# Designing an antibody against a Stenotrophomonas DUF4279 protein

The starting design is an antibody Fv that lies across the strands and neighboring loops of a DUF4279 domain-containing protein from Stenotrophomonas.

Target sequence: MSIQVTNISLRIWHPSMRASDIALEFGLTPRFSRTVGDPRPPSSDGGLYDETYVSMQLVSKASVELDEELRRWCDVLSAKARFLDEIVGGGGKAEFYVSLFTEALGGFELDHSLLKRIVELSLGVSVEIYPPVAG

Starting design: VH: QVQLQESGPGLVKPSQTLSLTCSFSGFSLSDSRTAAGWIRQPSGKGLEWLAHINYEDEAYYNPSLKSRLTISKDTSKNQVSLKITSVTAADTAVYFCAHIWNGHLLIAYWGQGTLVTVSS VL: DIQMTQSTSSLSASVGDRVTITCRASQSVGNDLNWYQQKPGKAVKLLIYYVILRTSGVPSRFSGSGSGTDYTLTISSLQQEDFATYFCQQSLLLPLTFGQGTKLEIK

Structure prediction before any mutation:
Amino acid sequence: MSIQVTNISLRIWHPSMRASDIALEFGLTPRFSRTVGDPRPPSSDGGLYDETYVSMQLVSKASVELDEELRRWCDVLSAKARFLDEIVGGGGKAEFYVSLFTEALGGFELDHSLLKRIVELSLGVSVEIYPPVAG
Amino acid sequence: QVQLQESGPGLVKPSQTLSLTCSFSGFSLSDSRTAAGWIRQPSGKGLEWLAHINYEDEAYYNPSLKSRLTISKDTSKNQVSLKITSVTAADTAVYFCAHIWNGHLLIAYWGQGTLVTVSS
Amino acid sequence: DIQMTQSTSSLSASVGDRVTITCRASQSVGNDLNWYQQKPGKAVKLLIYYVILRTSGVPSRFSGSGSGTDYTLTISSLQQEDFATYFCQQSLLLPLTFGQGTKLEIK
Repeated sequence: MSIQVTNISLRIWHPSMRASDIALEFGLTPRFSRTVGDPRPPSSDGGLYDETYVSMQLVSKASVELDEELRRWCDVLSAKARFLDEIVGGGGKAEFYVSLFTEALGGFELDHSLLKRIVELSLGVSVEIYPPVAG
Repeated sequence: QVQLQESGPGLVKPSQTLSLTCSFSGFSLSDSRTAAGWIRQPSGKGLEWLAHINYEDEAYYNPSLKSRLTISKDTSKNQVSLKITSVTAADTAVYFCAHIWNGHLLIAYWGQGTLVTVSS
Repeated sequence: DIQMTQSTSSLSASVGDRVTITCRASQSVGNDLNWYQQKPGKAVKLLIYYVILRTSGVPSRFSGSGSGTDYTLTISSLQQEDFATYFCQQSLLLPLTFGQGTKLEIK
């Protein structure tokens, strides 16, 4: 398999919800989070955040099939379909953030039935592809 | 091909400001996946992350040195600079610039390093 | 802050030996664990990232493993050119932090 590691996160932006409330609703531990109106982190020379952001890791595994993991998480997230609709309807955004760490030529498929499930959950997909670090 | 080149003063007197510049090629500092930063290594000692700056100009600093550090970016020149104020002998180190994969905070590429000696 | 500890500061071994270098994190870092190699007078080089991924050109005798808080770098058959200092580093949270380094010396 040319994809060596797959990382999938659920990323959410919202103009007014608190990051802690979003994370609590999903029952997931955020890796990155901030709430609108929070001061920027101490290592930053900035003001206040203008929107809430939460990133919650779903998968970090070697040798997995992307489509299988996305289907599994669509099943898990189906219990939160109304909350996802509320996020997007309130001016927010939600997506699977997919990081693919590759070694050689490879690919993946998101077939029609999987795309339909993702759209029905009001989710987008963002993909970042990481080639091997050059020696 | 990603390349990083540090430029620094070599010798700095105590209490002065240390200024470093790093020039990048093979990628753009305006790329949303890109951050750039600085790590140092005192002689015979370990590695210490100092600061990095991302594509949105958000700067992050090591809390132990934050009041003395300023990182800046010039995207038109594809350069990142670091200033350290009020230097002492403890700031004598090899300074490396770094290319960071922003989404995962991975230090993917390092420059060759430039030695800065703080001495009277 | 996440502290990274390499309990062995120096390790001696012979060509052909299997060498294991260990790293412990003060809290779980998951897959956000990297290894760097630094030869004397040379730049620091990313060796292994995301616990298991080798940088291009790194020989297959280098491998990484571990999870949670305990990680290892293994050299399956030590070669003369592997004399270097090896650092682990976590990229989960700021500040980014490194282990103290393990200097590998060849007998």

Residues are numbered sequentially along each chain, not by an antibody scheme. Heavy Trp101 and His104 in CDR-H3 rest against target Tyr130, while side chains from both antibody chains gather around target Val133. Salt bridges join heavy Glu58 to target Arg40 and light Asp32 to target Arg31. All structures and binding effects here are computed, and none has been tested by experiment.

1. What does light Tyr49→Gly do, when this framework tyrosine lies against target Val133 and hydrogen-bonds to its backbone? The mutation is predicted to be neutral, so the starting design remains the baseline. Glycine makes no lasting contact, while the backbone of heavy Asp57 gains a hydrogen bond to target Ser43. The other residues around Val133 may make up for the missing ring.

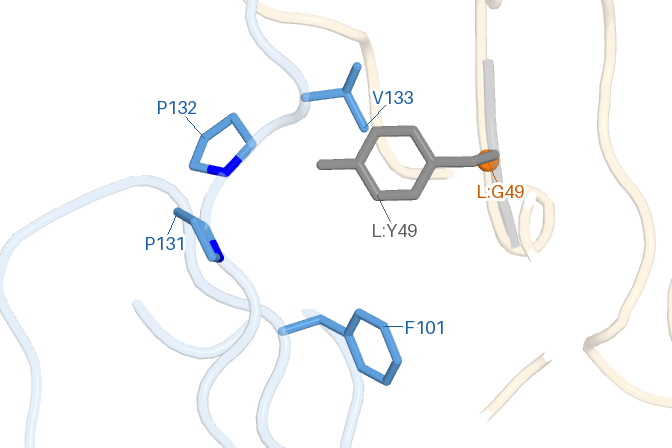
Light Tyr49→Gly, with the old side chain gray, the new residue orange, and target Phe101, Pro131, Pro132 and Val133 blue. Throughout, dashed lines are the polar contacts of just the one model drawn; the text goes by what most predictions agree on, which may be fewer bonds.

2. Light Thr55 in CDR-L2 also touches target Val133, so how does light Thr55→Val fare? Computed binding holds about level, and the baseline stays. Valine is similar in shape and keeps the contact, suggesting that the hydroxyl matters little.

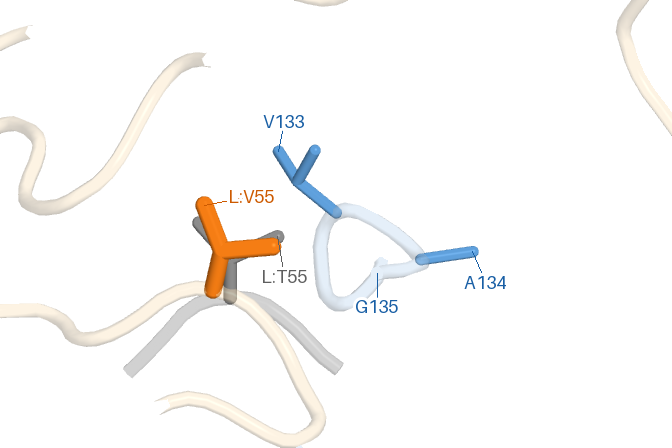
Light Thr55→Val beside target Val133, Ala134 and Gly135.

3. What if light Thr55→Met, at that same site, is paired with heavy Tyr60→Ser, which replaces a CDR-H2 ring resting on target Pro41? Predicted binding is far weaker, and both mutations are dropped. The complex cannot be modeled reliably, leaving the new contacts unknown. Crowding by methionine or loss of the ring could be responsible.

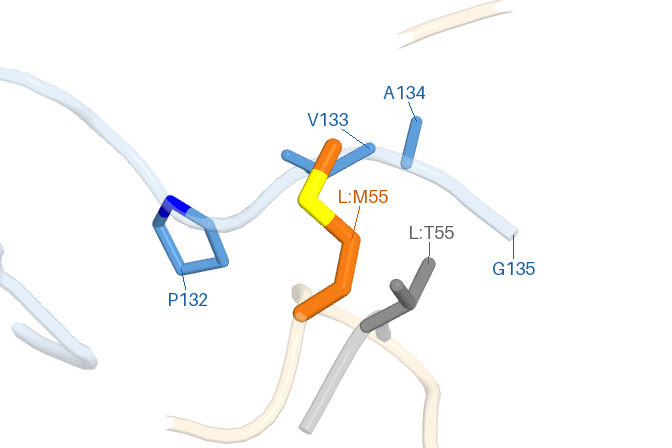
Light Thr55→Met laid onto the earlier design's pose, with target Pro132 through Gly135.

4. Does light Leu94→Asn matter, at a CDR-L3 position with no persistent target contact? Predicted binding is essentially unchanged, and leucine stays. Asparagine finds no partner either. Heavy Glu56 gains bonds to target Arg34 and Arg40, but these bring no evident net benefit.

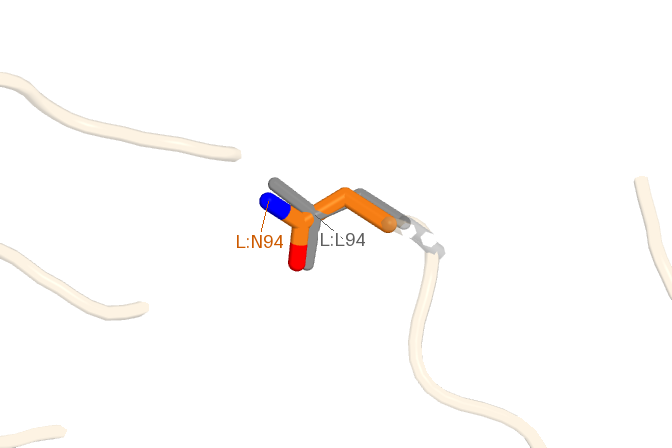
Light Leu94→Asn, with the old binder laid onto the new pose and no target residue near enough to draw.

5. Light Asp32 in CDR-L1 pairs with target Arg31, so what comes of lengthening it with Asp32→Glu? Computed binding goes up, and this design becomes the baseline. Glutamate keeps the salt bridge and also packs against the arginine, as light Leu93 now does, while the backbone of light Asn31 bonds to target Ser60. In this setting, the extra reach may let the loop settle more snugly.

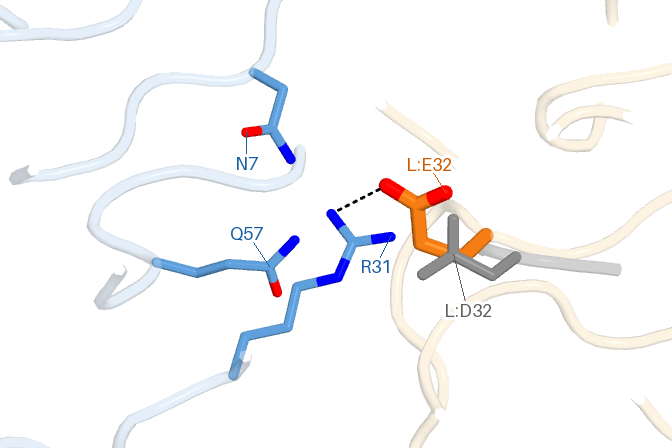
Light Asp32→Glu with target Asn7, Arg31 and Gln57.

6. How about heavy Tyr61→Phe, where the CDR-H2 tyrosine only grazes target Pro42? The design is predicted to bind about as well as the baseline and is set aside. Phenylalanine sits more fully against the proline, but that contact apparently adds little.

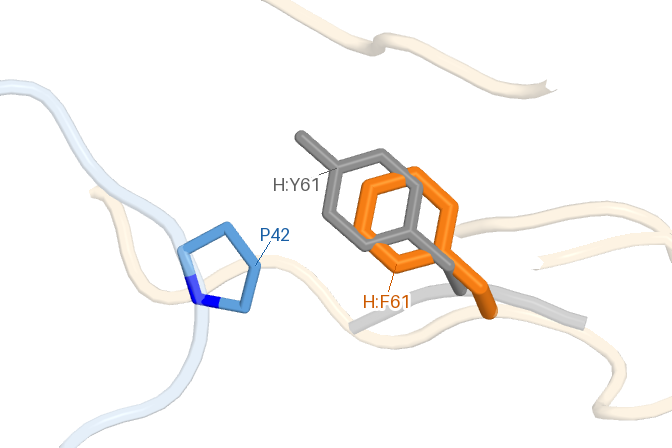
Heavy Tyr61→Phe next to target Pro42.

7. What happens when light Glu32→Asp and light Thr55→Ser shorten side chains touching target Arg31 and Val133, respectively? Computed binding goes down sharply, and neither mutation is kept. Aspartate trades the salt bridge for a hydrogen bond to target Ser60, and serine merely brushes target Val133 and Gly135. The drop exceeds the gain from design 5, hinting that losing threonine's methyl group adds a cost of its own.

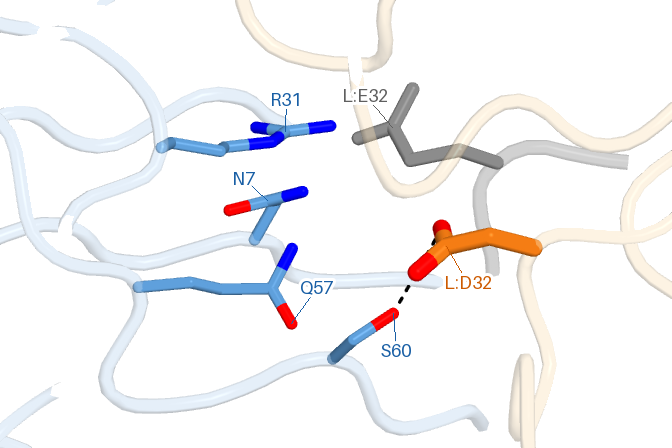
Light Glu32→Asp with target Asn7, Arg31, Gln57 and Ser60.

8. Light Gly30 in CDR-L1 scarcely reaches target Ser60, so what does Gly30→Ser bring? The mutation is predicted to be beneficial and joins the baseline. Serine itself only skims target Ser60 and Lys61. Elsewhere, heavy Glu58 settles against target Pro41 and Tyr49, and heavy Trp101 against target Phe101, while the losses include a salt bridge from heavy Arg33 to target Glu128. The local contacts do not explain the gain.

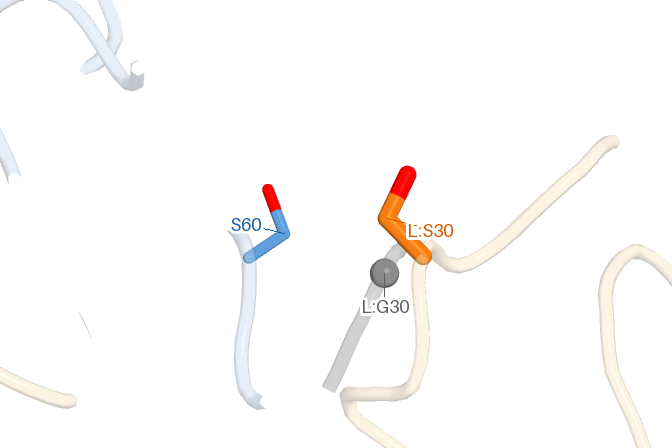
Light Gly30→Ser near target Ser60.

9. What follows from heavy Glu58→Asp with heavy Gly103→Asp, when the CDR-H2 glutamate engages target Arg40, Pro41 and Tyr49, and the CDR-H3 glycine lightly touches target Arg31 and Phe32? Predicted binding is stronger, and both mutations are carried forward. Heavy Asp58 bridges to target Arg34 as well as Arg40 and keeps the hydrogen bond to target Tyr49. Heavy Asp103 pairs with target Arg11, lies against Tyr97 and bonds through its backbone to Arg31, although it sits near the target's like-charged Glu128. Acids plausibly suit this arginine-rich surface, but neither mutation can be credited alone.

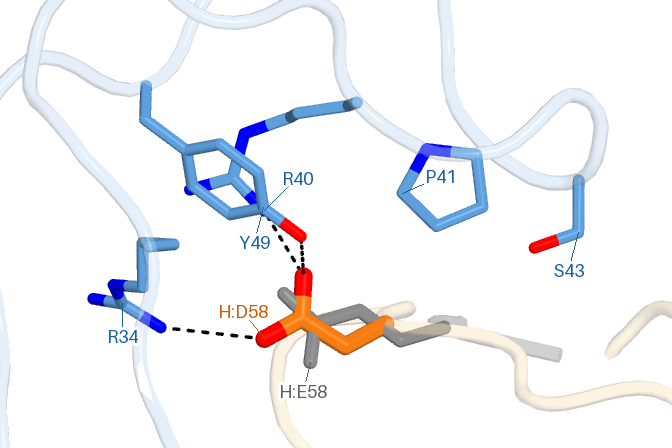
Heavy Glu58→Asp among target Arg34, Arg40, Pro41, Ser43 and Tyr49.

10. Now that light Glu32 pairs with target Arg31 and Lys61 and hydrogen-bonds to Gln57, what does light Glu32→Asp do by itself? Computed binding hardly moves, and the baseline keeps glutamate. Aspartate loses the bond to Gln57 but holds both salt bridges. Length seems to matter little once the shorter acid can reach these partners too.

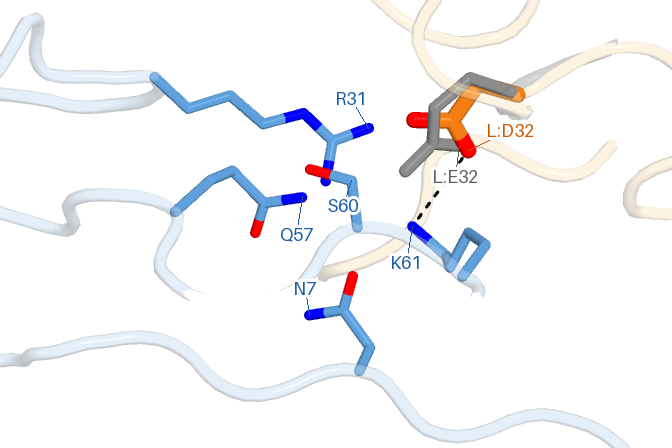
Light Glu32→Asp with target Asn7, Arg31, Gln57, Ser60 and Lys61.

11. How do heavy Tyr61→His and light Ser30→Leu fare, given that the tyrosine brushes target Pro42 and Ser43 and the serine's backbone bonds to target Ser60? The pair is predicted to be neutral and is left behind. Histidine has no stable contact, while leucine preserves the backbone bond, which evidently does not need serine's hydroxyl.

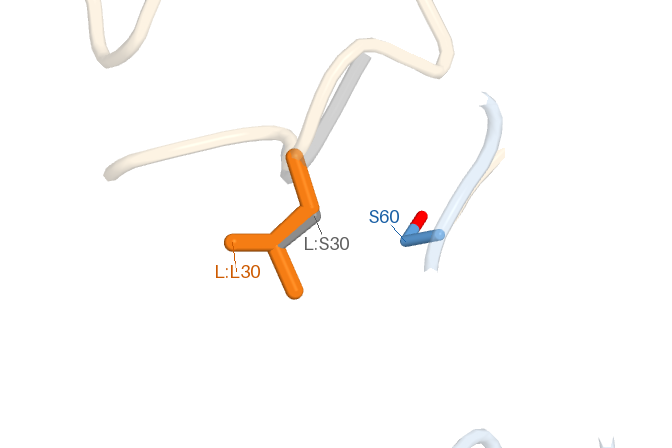
Light Ser30→Leu near target Ser60.

12. What does heavy Asp103→Tyr do, replacing the acid that meets target Arg11, Arg31 and Tyr97? Predicted binding stays about the same, so aspartate remains. Tyrosine hydrogen-bonds to target Ser9, Ser55 and Gln57 and lies against Phe32, Ser55 and Tyr97. These contacts, with relief from repulsion by target Glu128, may offset the lost salt bridge and some lost light-chain hydrogen bonds.

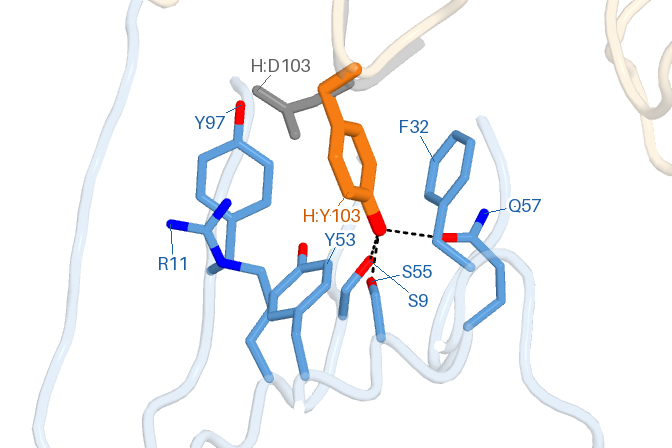
Heavy Asp103→Tyr among target Ser9, Arg11, Phe32, Tyr53, Ser55, Gln57 and Tyr97.

13. And light Asn31→Glu with light Leu92→Tyr, where the asparagine bonds to the backbone of target Ser60 and Lys61, and the leucine's backbone bonds to target Arg31? This design is predicted to bind far worse, and the baseline stands. Tyrosine keeps its backbone bond, but glutamate only grazes the target loop. Heavy His104 also loses target Lys61, and heavy Asp103 loses its bridge to target Arg11. Unlike asparagine, a charged glutamate side chain cannot donate hydrogen bonds, a plausible cause, though the bulkier tyrosine may contribute.

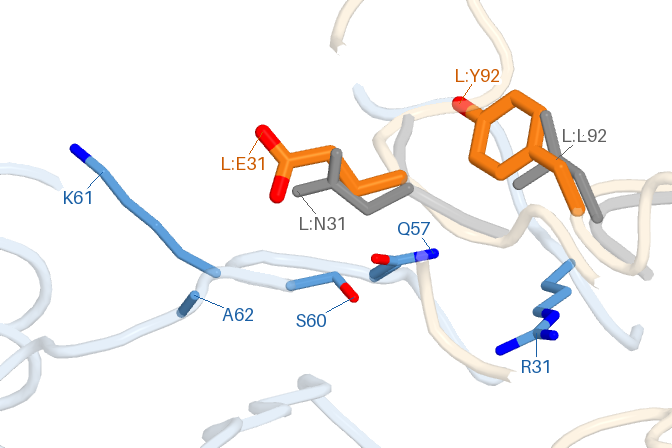
Light Asn31→Glu and Leu92→Tyr with target Arg31, Gln57, Ser60, Lys61 and Ala62.

14. What about light Leu53→Ile with light Ser56→Arg in CDR-L2, where leucine covers target Gln4, Val5 and Phe101, and serine pairs backbone to backbone with target Val133 and Gly135? Computed binding is little changed, and neither mutation is adopted. Those contacts all survive, which probably explains the tolerance, and arginine's added bond to the backbone of target Pro132 brings no clear advantage.

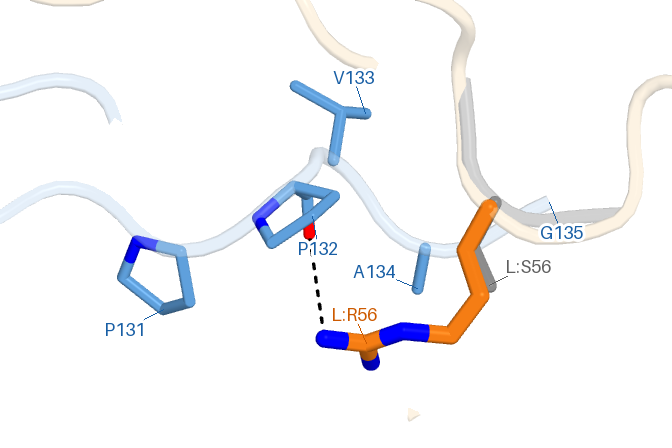
Light Ser56→Arg alongside target Pro131 through Gly135.

The best overall is design 9, carrying light Gly30→Ser and Asp32→Glu with heavy Glu58→Asp and Gly103→Asp. Its interface is modeled with confidence, and it is predicted to bind far better than the start.

Final design: VH: QVQLQESGPGLVKPSQTLSLTCSFSGFSLSDSRTAAGWIRQPSGKGLEWLAHINYEDDAYYNPSLKSRLTISKDTSKNQVSLKITSVTAADTAVYFCAHIWNDHLLIAYWGQGTLVTVSS VL: DIQMTQSTSSLSASVGDRVTITCRASQSVSNELNWYQQKPGKAVKLLIYYVILRTSGVPSRFSGSGSGTDYTLTISSLQQEDFATYFCQQSLLLPLTFGQGTKLEIK

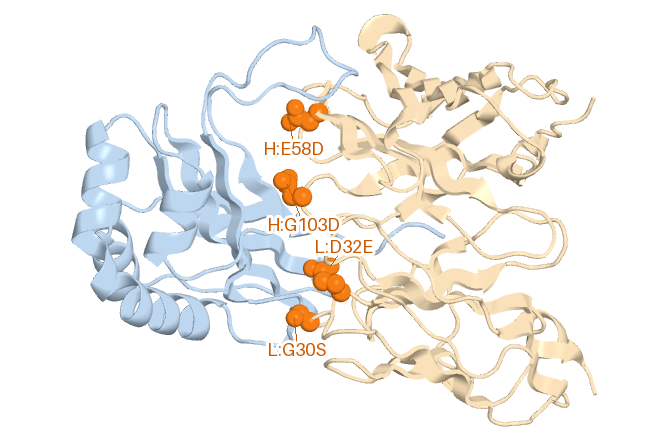
The whole final complex, with the target pale blue, the binder pale orange and the side chains that differ from the start as orange spheres.

What, then, does this target want? The predictions favor acids facing its basic residues: light 32 toward target Arg31 and Lys61, with glutamate the safer length, and heavy 56 and 58 around target Arg34 and Arg40. Heavy 103 accepts aspartate or tyrosine, and light 30 does better with serine than glycine. Heavy Trp101 and His104 cover target Phe101 and Tyr130, though neither is varied here. Beside target Val133, light 55 suits a small branched residue, threonine or valine.

The predictions disfavor methionine or serine at light 55, serine at heavy 60, tyrosine at light 92, and glutamate in place of the hydrogen-bonding light Asn31, although each of these warnings comes from a paired mutation.